Side-chain swaps in an antibody against a cupin barrel protein

The target is Cupin 2 conserved barrel domain-containing protein: MLRADYVRLFTDGFGESRFEDLDIALSPVDLAPPAGPLNVAQFLPATQSFWVGVPAGWAGEVPHPSPQRQIFVVVQGEFEVTASDGAVRLVGPGGVLLMEDTWGIGHSTRLTGNGGGLIFAVALGDVQ

The starting antibody Fv (heavy chain H: and light chain L:, each numbered sequentially) is: VH: QVQLQESGPGLVKPSETLSLTCTVSGFSPSSDNVHWVRQAPGKGLEWLGVINSQGVAKYNTPFTSRLTISVDTSKNQFSLKLSSVTAADTAVYYCARLGLGLTEHWGQGTLVTVSS VL: EIVLTQSPDFQSVTPKEKVTITCRASQSVRSSLHWYQQKPDQSPKLLIKHSYELESGIPSRFSGSGSGTDFTLTINSLEAEDAATYYCQQNYSYPPTFGQGTKLEIK

Predicted starting complex, target first:
Amino acid sequence: MLRADYVRLFTDGFGESRFEDLDIALSPVDLAPPAGPLNVAQFLPATQSFWVGVPAGWAGEVPHPSPQRQIFVVVQGEFEVTASDGAVRLVGPGGVLLMEDTWGIGHSTRLTGNGGGLIFAVALGDVQ
Amino acid sequence: QVQLQESGPGLVKPSETLSLTCTVSGFSPSSDNVHWVRQAPGKGLEWLGVINSQGVAKYNTPFTSRLTISVDTSKNQFSLKLSSVTAADTAVYYCARLGLGLTEHWGQGTLVTVSS
Amino acid sequence: EIVLTQSPDFQSVTPKEKVTITCRASQSVRSSLHWYQQKPDQSPKLLIKHSYELESGIPSRFSGSGSGTDFTLTINSLEAEDAATYYCQQNYSYPPTFGQGTKLEIK
């Protein structure tokens, strides 16, 4: 069974941000006949997609909550994300973050290396 | 290192507002939350709410209409106000730093009695 | 809201006995279940965090286990100073909640 990995960042009951390492199973679907089946999973309802360019030297090191529920897919650069409980995740190109720390202390972010970063982002609706 | 200390009047009359202050040291207000928890005599612990350093508070559901938690970061002080008190609000009130990956810290608590 | 139900409510125990306290959550809290000790007229003291991690300075006779909905605190040779009320507490989801407490007394 093919699975897609992602990291969830959320705010716990005390207002601390924490990570969960999660996955979702993909199942065969005839998505584009006559091509053979592809493996698909329905994920999350979404409202808007957008791009985020992160300049080299960007100041994300002060803890802050995410402004909304959103998915980040890292396209370029490596990001060191630190949750308020002290946990760290390094996320490079192809990494998927589900950002749900919308209140509380939030997280900090450091872009490692010399270059800028590029993220493809998907805004999600409010809670279901 | 990390220290929290509650202060305020020990006696409050019914229908009035209970006001408490928590003075903190040893952690950055910008990176931590402060919680309020109370305990009625002979009873269990009850979480009241939490506030971050930017003044955004969340309250336990039964208290949303009566409870205000605030912060003054220039004084390292957090405040609790509970309006329209009754005898049921008699309790030891704690402020605390809860749930960090570091050592959790509680104040010593202050007893507030609601009585005529 | 996640309700935590402890068992037993009260237990009279003899020194050197093994004591087991359980906590059952109404929904999964993963490993975000913590144990506190409270002695009379004192603030609560964290014993075990994240189900099984012993807090610094806590004697090794205390241990915790479990994940999801069923959790256990164990005292593996009770000492007189362990007479206290014990609370489980979850912080996986808002609002954080406490169990009703388990009082241990020395026989």

All structures and binding effects here come from computer models, not from measurements.

1. The first step swaps G to H at position H:99, N to Y at L:91 and P to K at L:96. H:G99 grazes target F14 and E16, L:N91 hydrogen-bonds to target D12 and G13 and rests on F14, and L:P96 lies against G13 and F14. Predicted affinity decreases sharply, so the starting design remains the current lead. The variant cannot be placed reliably; a lysine charge beside the F14 ring is one possible cause.

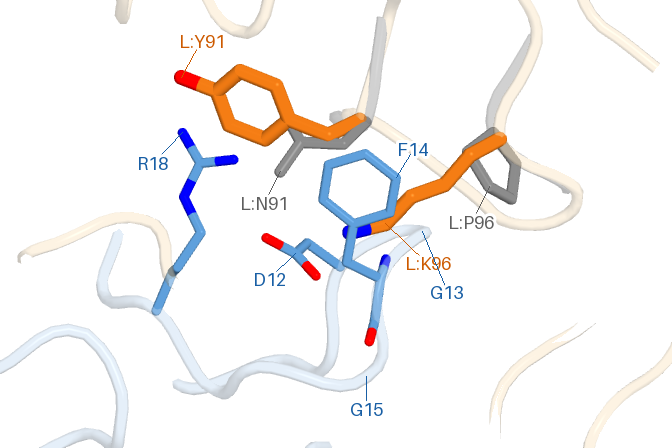
N to Y at L:91 and P to K at L:96 are overlaid on the earlier pose near target D12, G13 and F14, with old side chains gray, new ones orange and target residues blue. Here and below, any dashes link polar atoms that lie close in one sampled model; the discussion ignores those that don't recur across predictions.

2. Next come G to K at position H:101 and Y to W at L:92. The glycine brushes target E16 and D85; the tyrosine contacts target F10 and hydrogen-bonds to E20. The pair is predicted to improve binding and is kept. H:K101 rests against D85, while L:W92 loses the hydrogen bond but covers F10, R18 and E20. Added contact at either site may be responsible.

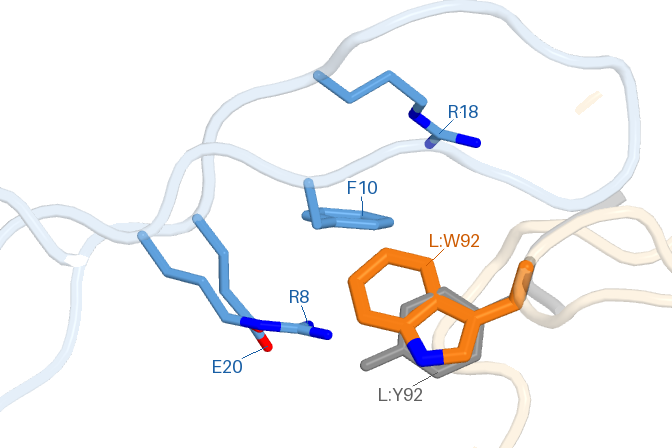
Y to W at L:92 is shown with target R8, F10, R18 and E20.

3. This step swaps H to I at position L:34, N to Y at L:91 and W back to Y at L:92. L:H34 has no lasting contact, L:N91 engages target D12, G13 and F14, and L:W92 covers F10, R18 and E20. Predicted affinity increases, making this the current lead. L:I34 and L:Y91 both meet target F14, the D12 bond disappears, and L:Y92 hydrogen-bonds to R8 and E20. A more hydrophobic surround for F14 may help, and L:Y91 alone probably did not cause the loss in step 1.

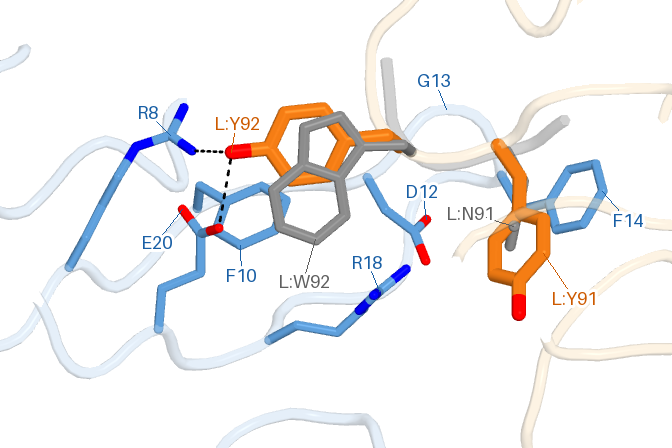
W to Y at L:92 and N to Y at L:91 appear beside target R8, F10, G13, F14 and E20.

4. The swaps are L to T at position H:98, which leans on target F14, and L to I at H:100, which has no stable contact. They are predicted to be neutral and are not kept. H:T98 only skims F14, and H:I100 skims target D85, suggesting that the leucine contact with F14 is not essential.

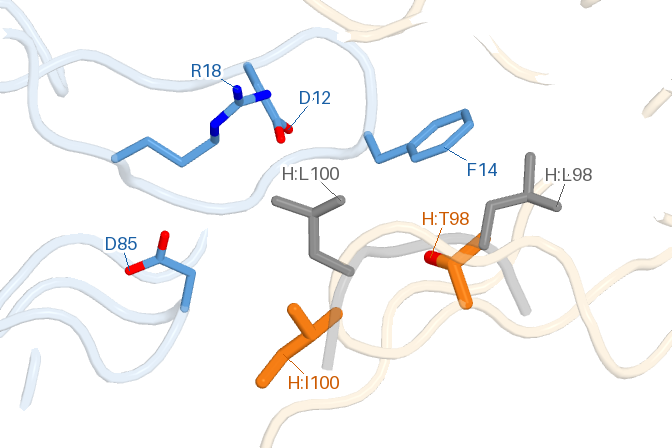
L to I at H:100 and L to T at H:98 are drawn with target F14 and D85.

5. Here L to S at position H:100 joins I to H at L:34 and Y to E at L:94. H:L100 lacks a steady partner, L:I34 touches target F14, and L:Y94 touches target W103. Predicted affinity is about unchanged, and the current lead stays. H:S100 hydrogen-bonds to target E16 and both light-chain replacements keep their partners, but L:P96 loses F14. Gains and losses may cancel.

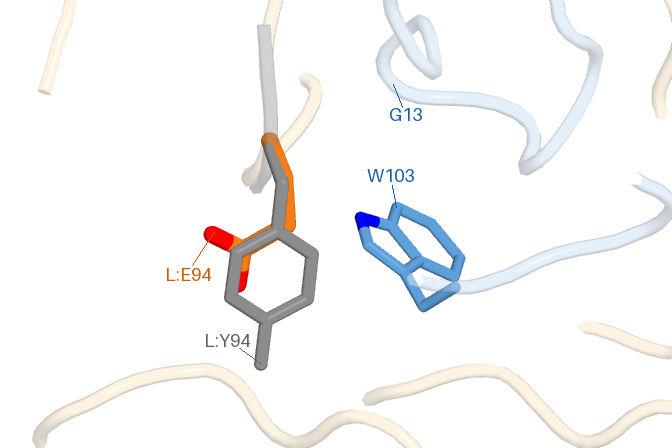
Y to E at L:94 is shown near target G13 and W103.

6. Y to E at position L:94 returns, now with N to F at H:33. The tyrosine lies on target W103, and the asparagine hydrogen-bonds to the target F14 backbone. This variant is expected to be a stronger binder and becomes the current lead. H:F33 spreads over target G15, G104 and I105, while L:E94 retains W103. A flat ring plausibly suits the exposed backbone of glycines, although neither swap is tested alone.

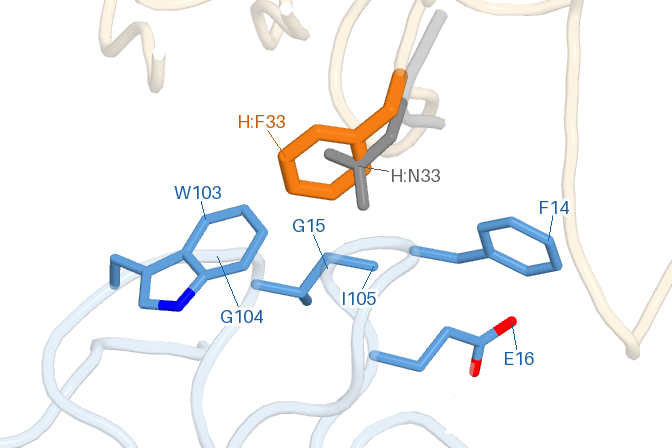
N to F at H:33 appears with target F14, G15, G104 and I105.

7. Two lysines change: K to M at position H:58, which rests on target W103, and K to N at H:101, which now just brushes target E16 and D85. This is predicted to impair binding severely and is dropped. Both replacements keep similar contacts; elsewhere H:F33 gains W103 and L:Y92 loses its bond to target R8. The contacts explain little, though removing positive charge near acidic residues may matter.

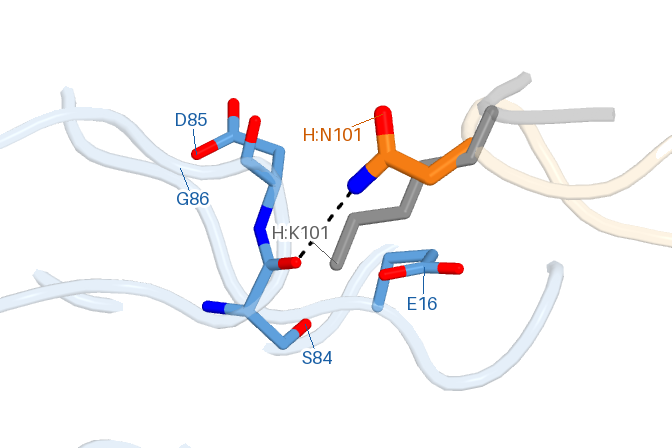
K to N at H:101 is drawn beside target E16 and D85.

8. This step swaps K to S at position H:58 and L to S at H:98, which contact target W103 and F14 respectively. Predicted affinity decreases steeply, and the current lead stands. No trustworthy pose emerges. Serine may be too short to support these two rings, although threonine at H:98 is tolerated in step 4.

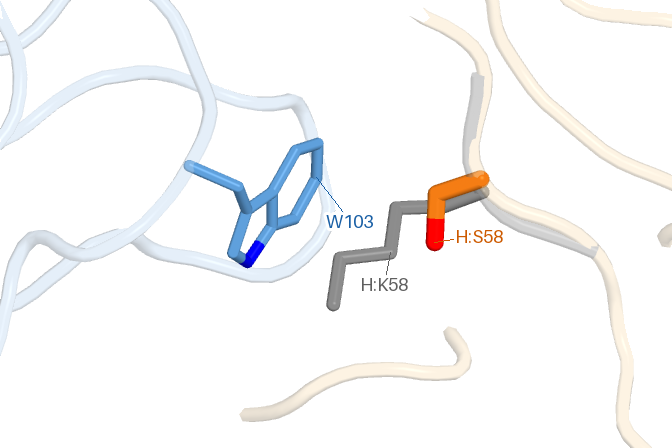
K to S at H:58 is overlaid on the earlier pose beside target W103.

9. The swaps are Y to F at position L:92 and S to T at L:93. The tyrosine touches target F10 and hydrogen-bonds to R8 and E20; the serine grazes target D12 and G13. The pair is predicted to be strongly deleterious and is discarded. L:F92 still contacts F10 and E20 but forms neither bond, while L:T93 remains peripheral. The missing hydroxyl is a likely cause. Tryptophan also lacks it in step 2, but may compensate by reaching R18.

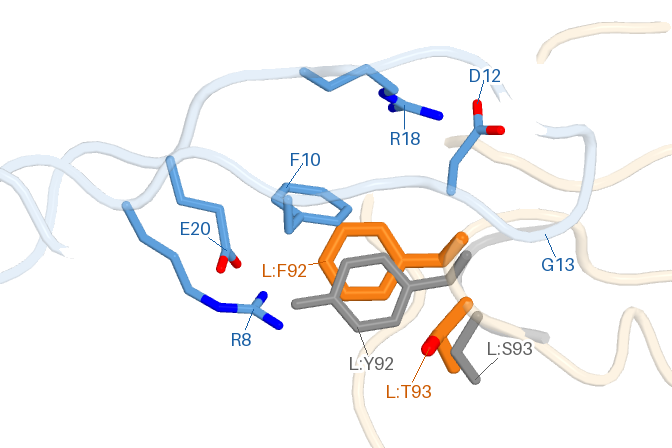
Y to F at L:92 and S to T at L:93 are shown with target R8, F10, D12 and E20.

10. Next are V to Y at position H:50, which contacts target W103, and G to Y at H:99, which skims target F14. The result is expected to be a much weaker binder and is set aside. Yet H:Y50 keeps W103, H:Y99 hydrogen-bonds to target E16, and H:L100 gains F14. These contacts do not explain the loss; the bulky rings may strain the loops.

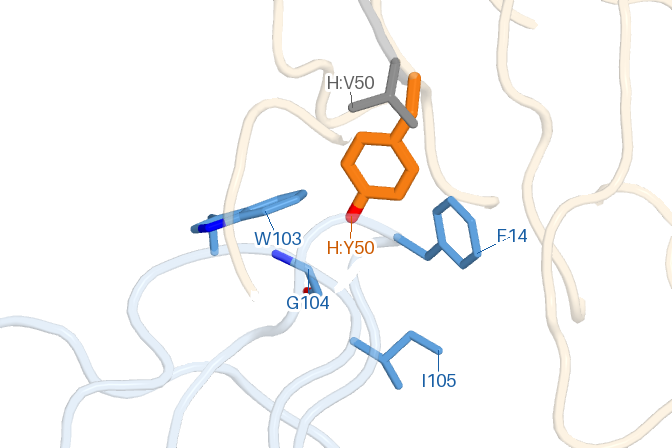
V to Y at H:50 appears near target F14, W103, G104 and I105.

11. V to P at position H:50 is paired with S to M at L:32. The valine touches target W103, and the serine hydrogen-bonds to target R18. The swaps are predicted to be beneficial and enter the current lead. H:P50 retains W103, and L:M32 lies along target D12 and R18. H:V56 gains target G104, though L:R30 nears the like-charged target R8. Broader packing may outweigh the lost bond.

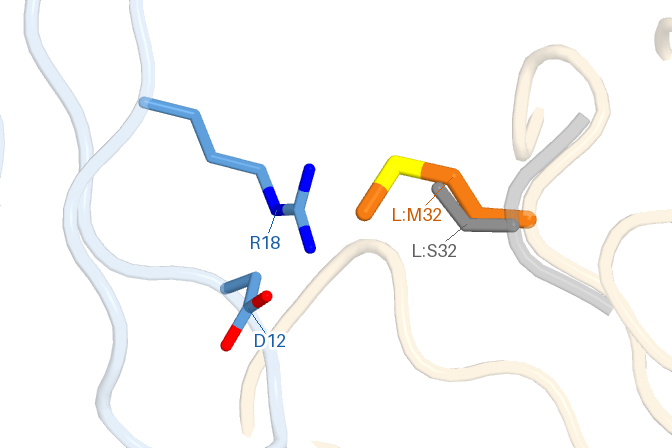
S to M at L:32 is drawn with target D12 and R18.

12. This step swaps F to L at position H:33 and Y to R at L:92. The phenylalanine covers target G15, G104 and I105; the tyrosine engages target R8, F10 and E20. Predicted affinity decreases greatly, so neither is kept. H:L33 holds the same partners, and new heavy-chain hydrogen bonds reach the target backbone. L:R92 forms a salt bridge with E20 but leaves F10 and sits near R8, so repulsion and lost ring packing may dominate.

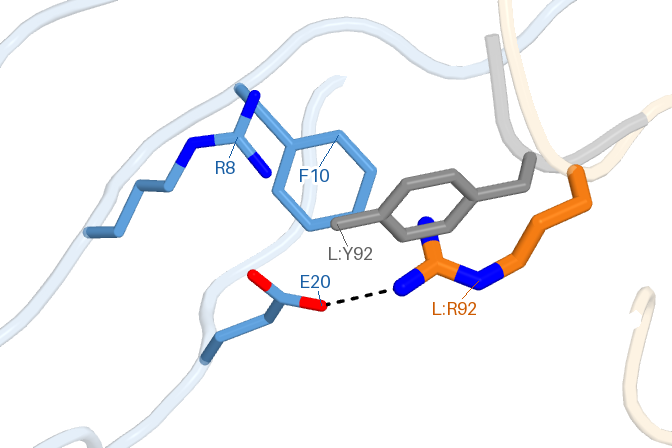
Y to R at L:92 is shown beside target R8, F10 and E20.

13. Now F to V at position H:33, over target G15, G104 and I105, accompanies L to V at H:100, which has no persistent contact. This is predicted to impair binding heavily, leaving the current lead in place. H:V33 loses G15, and H:V100 only brushes target E16 and I105. Hydrogen bonds form elsewhere, but L:Y92 loses its bond to target E20. As in step 12, H:V56 leaves G104, suggesting that smaller aliphatic residues at H:33 seat this patch less well.

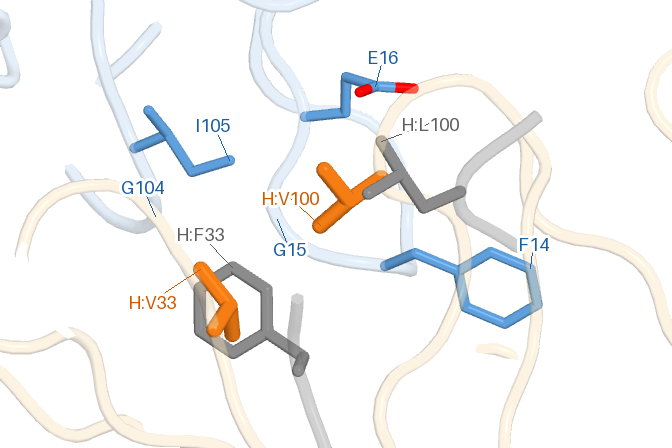
F to V at H:33 and L to V at H:100 appear with target G15, E16, G104 and I105.

14. The swaps are L to E at position H:100, R to S at L:30 and Q to Y at L:89. H:L100 has no regular partner, L:R30 forms a salt bridge with target E20 near R8, and L:Q89 touches target F14. The variant is expected to be a weaker binder and is not kept. H:E100 meets F14 and pairs with target R18, L:S30 disengages, and L:Y89 touches F14 while L:P96 loses it. Losing the E20 bridge or crowding F14 may outweigh the new pairing.

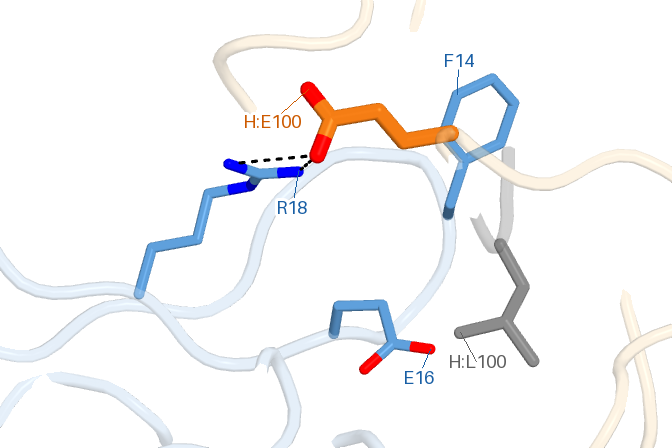
L to E at H:100 is drawn near target F14, E16 and R18.

The best design comes from step 11 and is expected to be a far stronger binder than the start. It carries the new residues H:F33, H:P50, H:K101, L:M32, L:I34, L:Y91 and L:E94: VH: QVQLQESGPGLVKPSETLSLTCTVSGFSPSSDFVHWVRQAPGKGLEWLGPINSQGVAKYNTPFTSRLTISVDTSKNQFSLKLSSVTAADTAVYYCARLGLKLTEHWGQGTLVTVSS VL: EIVLTQSPDFQSVTPKEKVTITCRASQSVRSMLIWYQQKPDQSPKLLIKHSYELESGIPSRFSGSGSGTDFTLTINSLEAEDAATYYCQQYYSEPPTFGQGTKLEIK

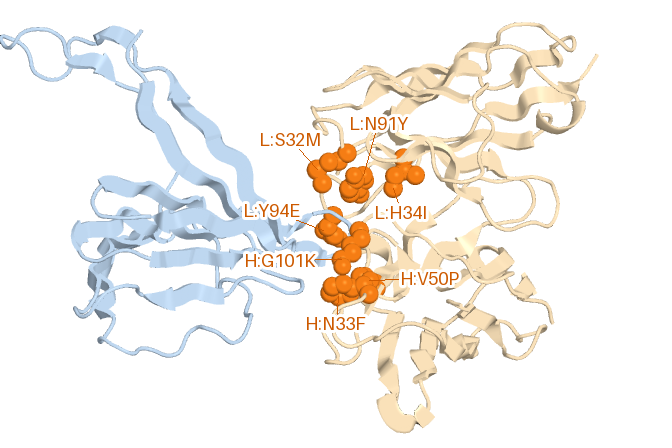
The whole final complex shows the target in pale blue, the binder in pale orange and side chains that differ from the start as orange spheres.

Against this target, the predictions favor enclosing F14 with H:H35, H:L98, L:I34, L:Q89, L:Y91 and L:P96. They favor an aromatic ring at H:33 over target G15, G104 and I105, and a compact residue at H:50 with lysine at H:58 beside target W103, where L:94 accepts tyrosine or glutamate. Along the target's charged strands, they prefer tyrosine at L:92 for R8, F10 and E20, arginine at L:30 for E20, and methionine at L:32 for D12 and R18.

They disfavor bulky rings at H:50 or H:99, smaller aliphatic residues at H:33, lysine at L:96, phenylalanine or arginine at L:92, and loss of the lysines at H:58 and H:101. Because every step combines swaps, each single-position preference is an inference.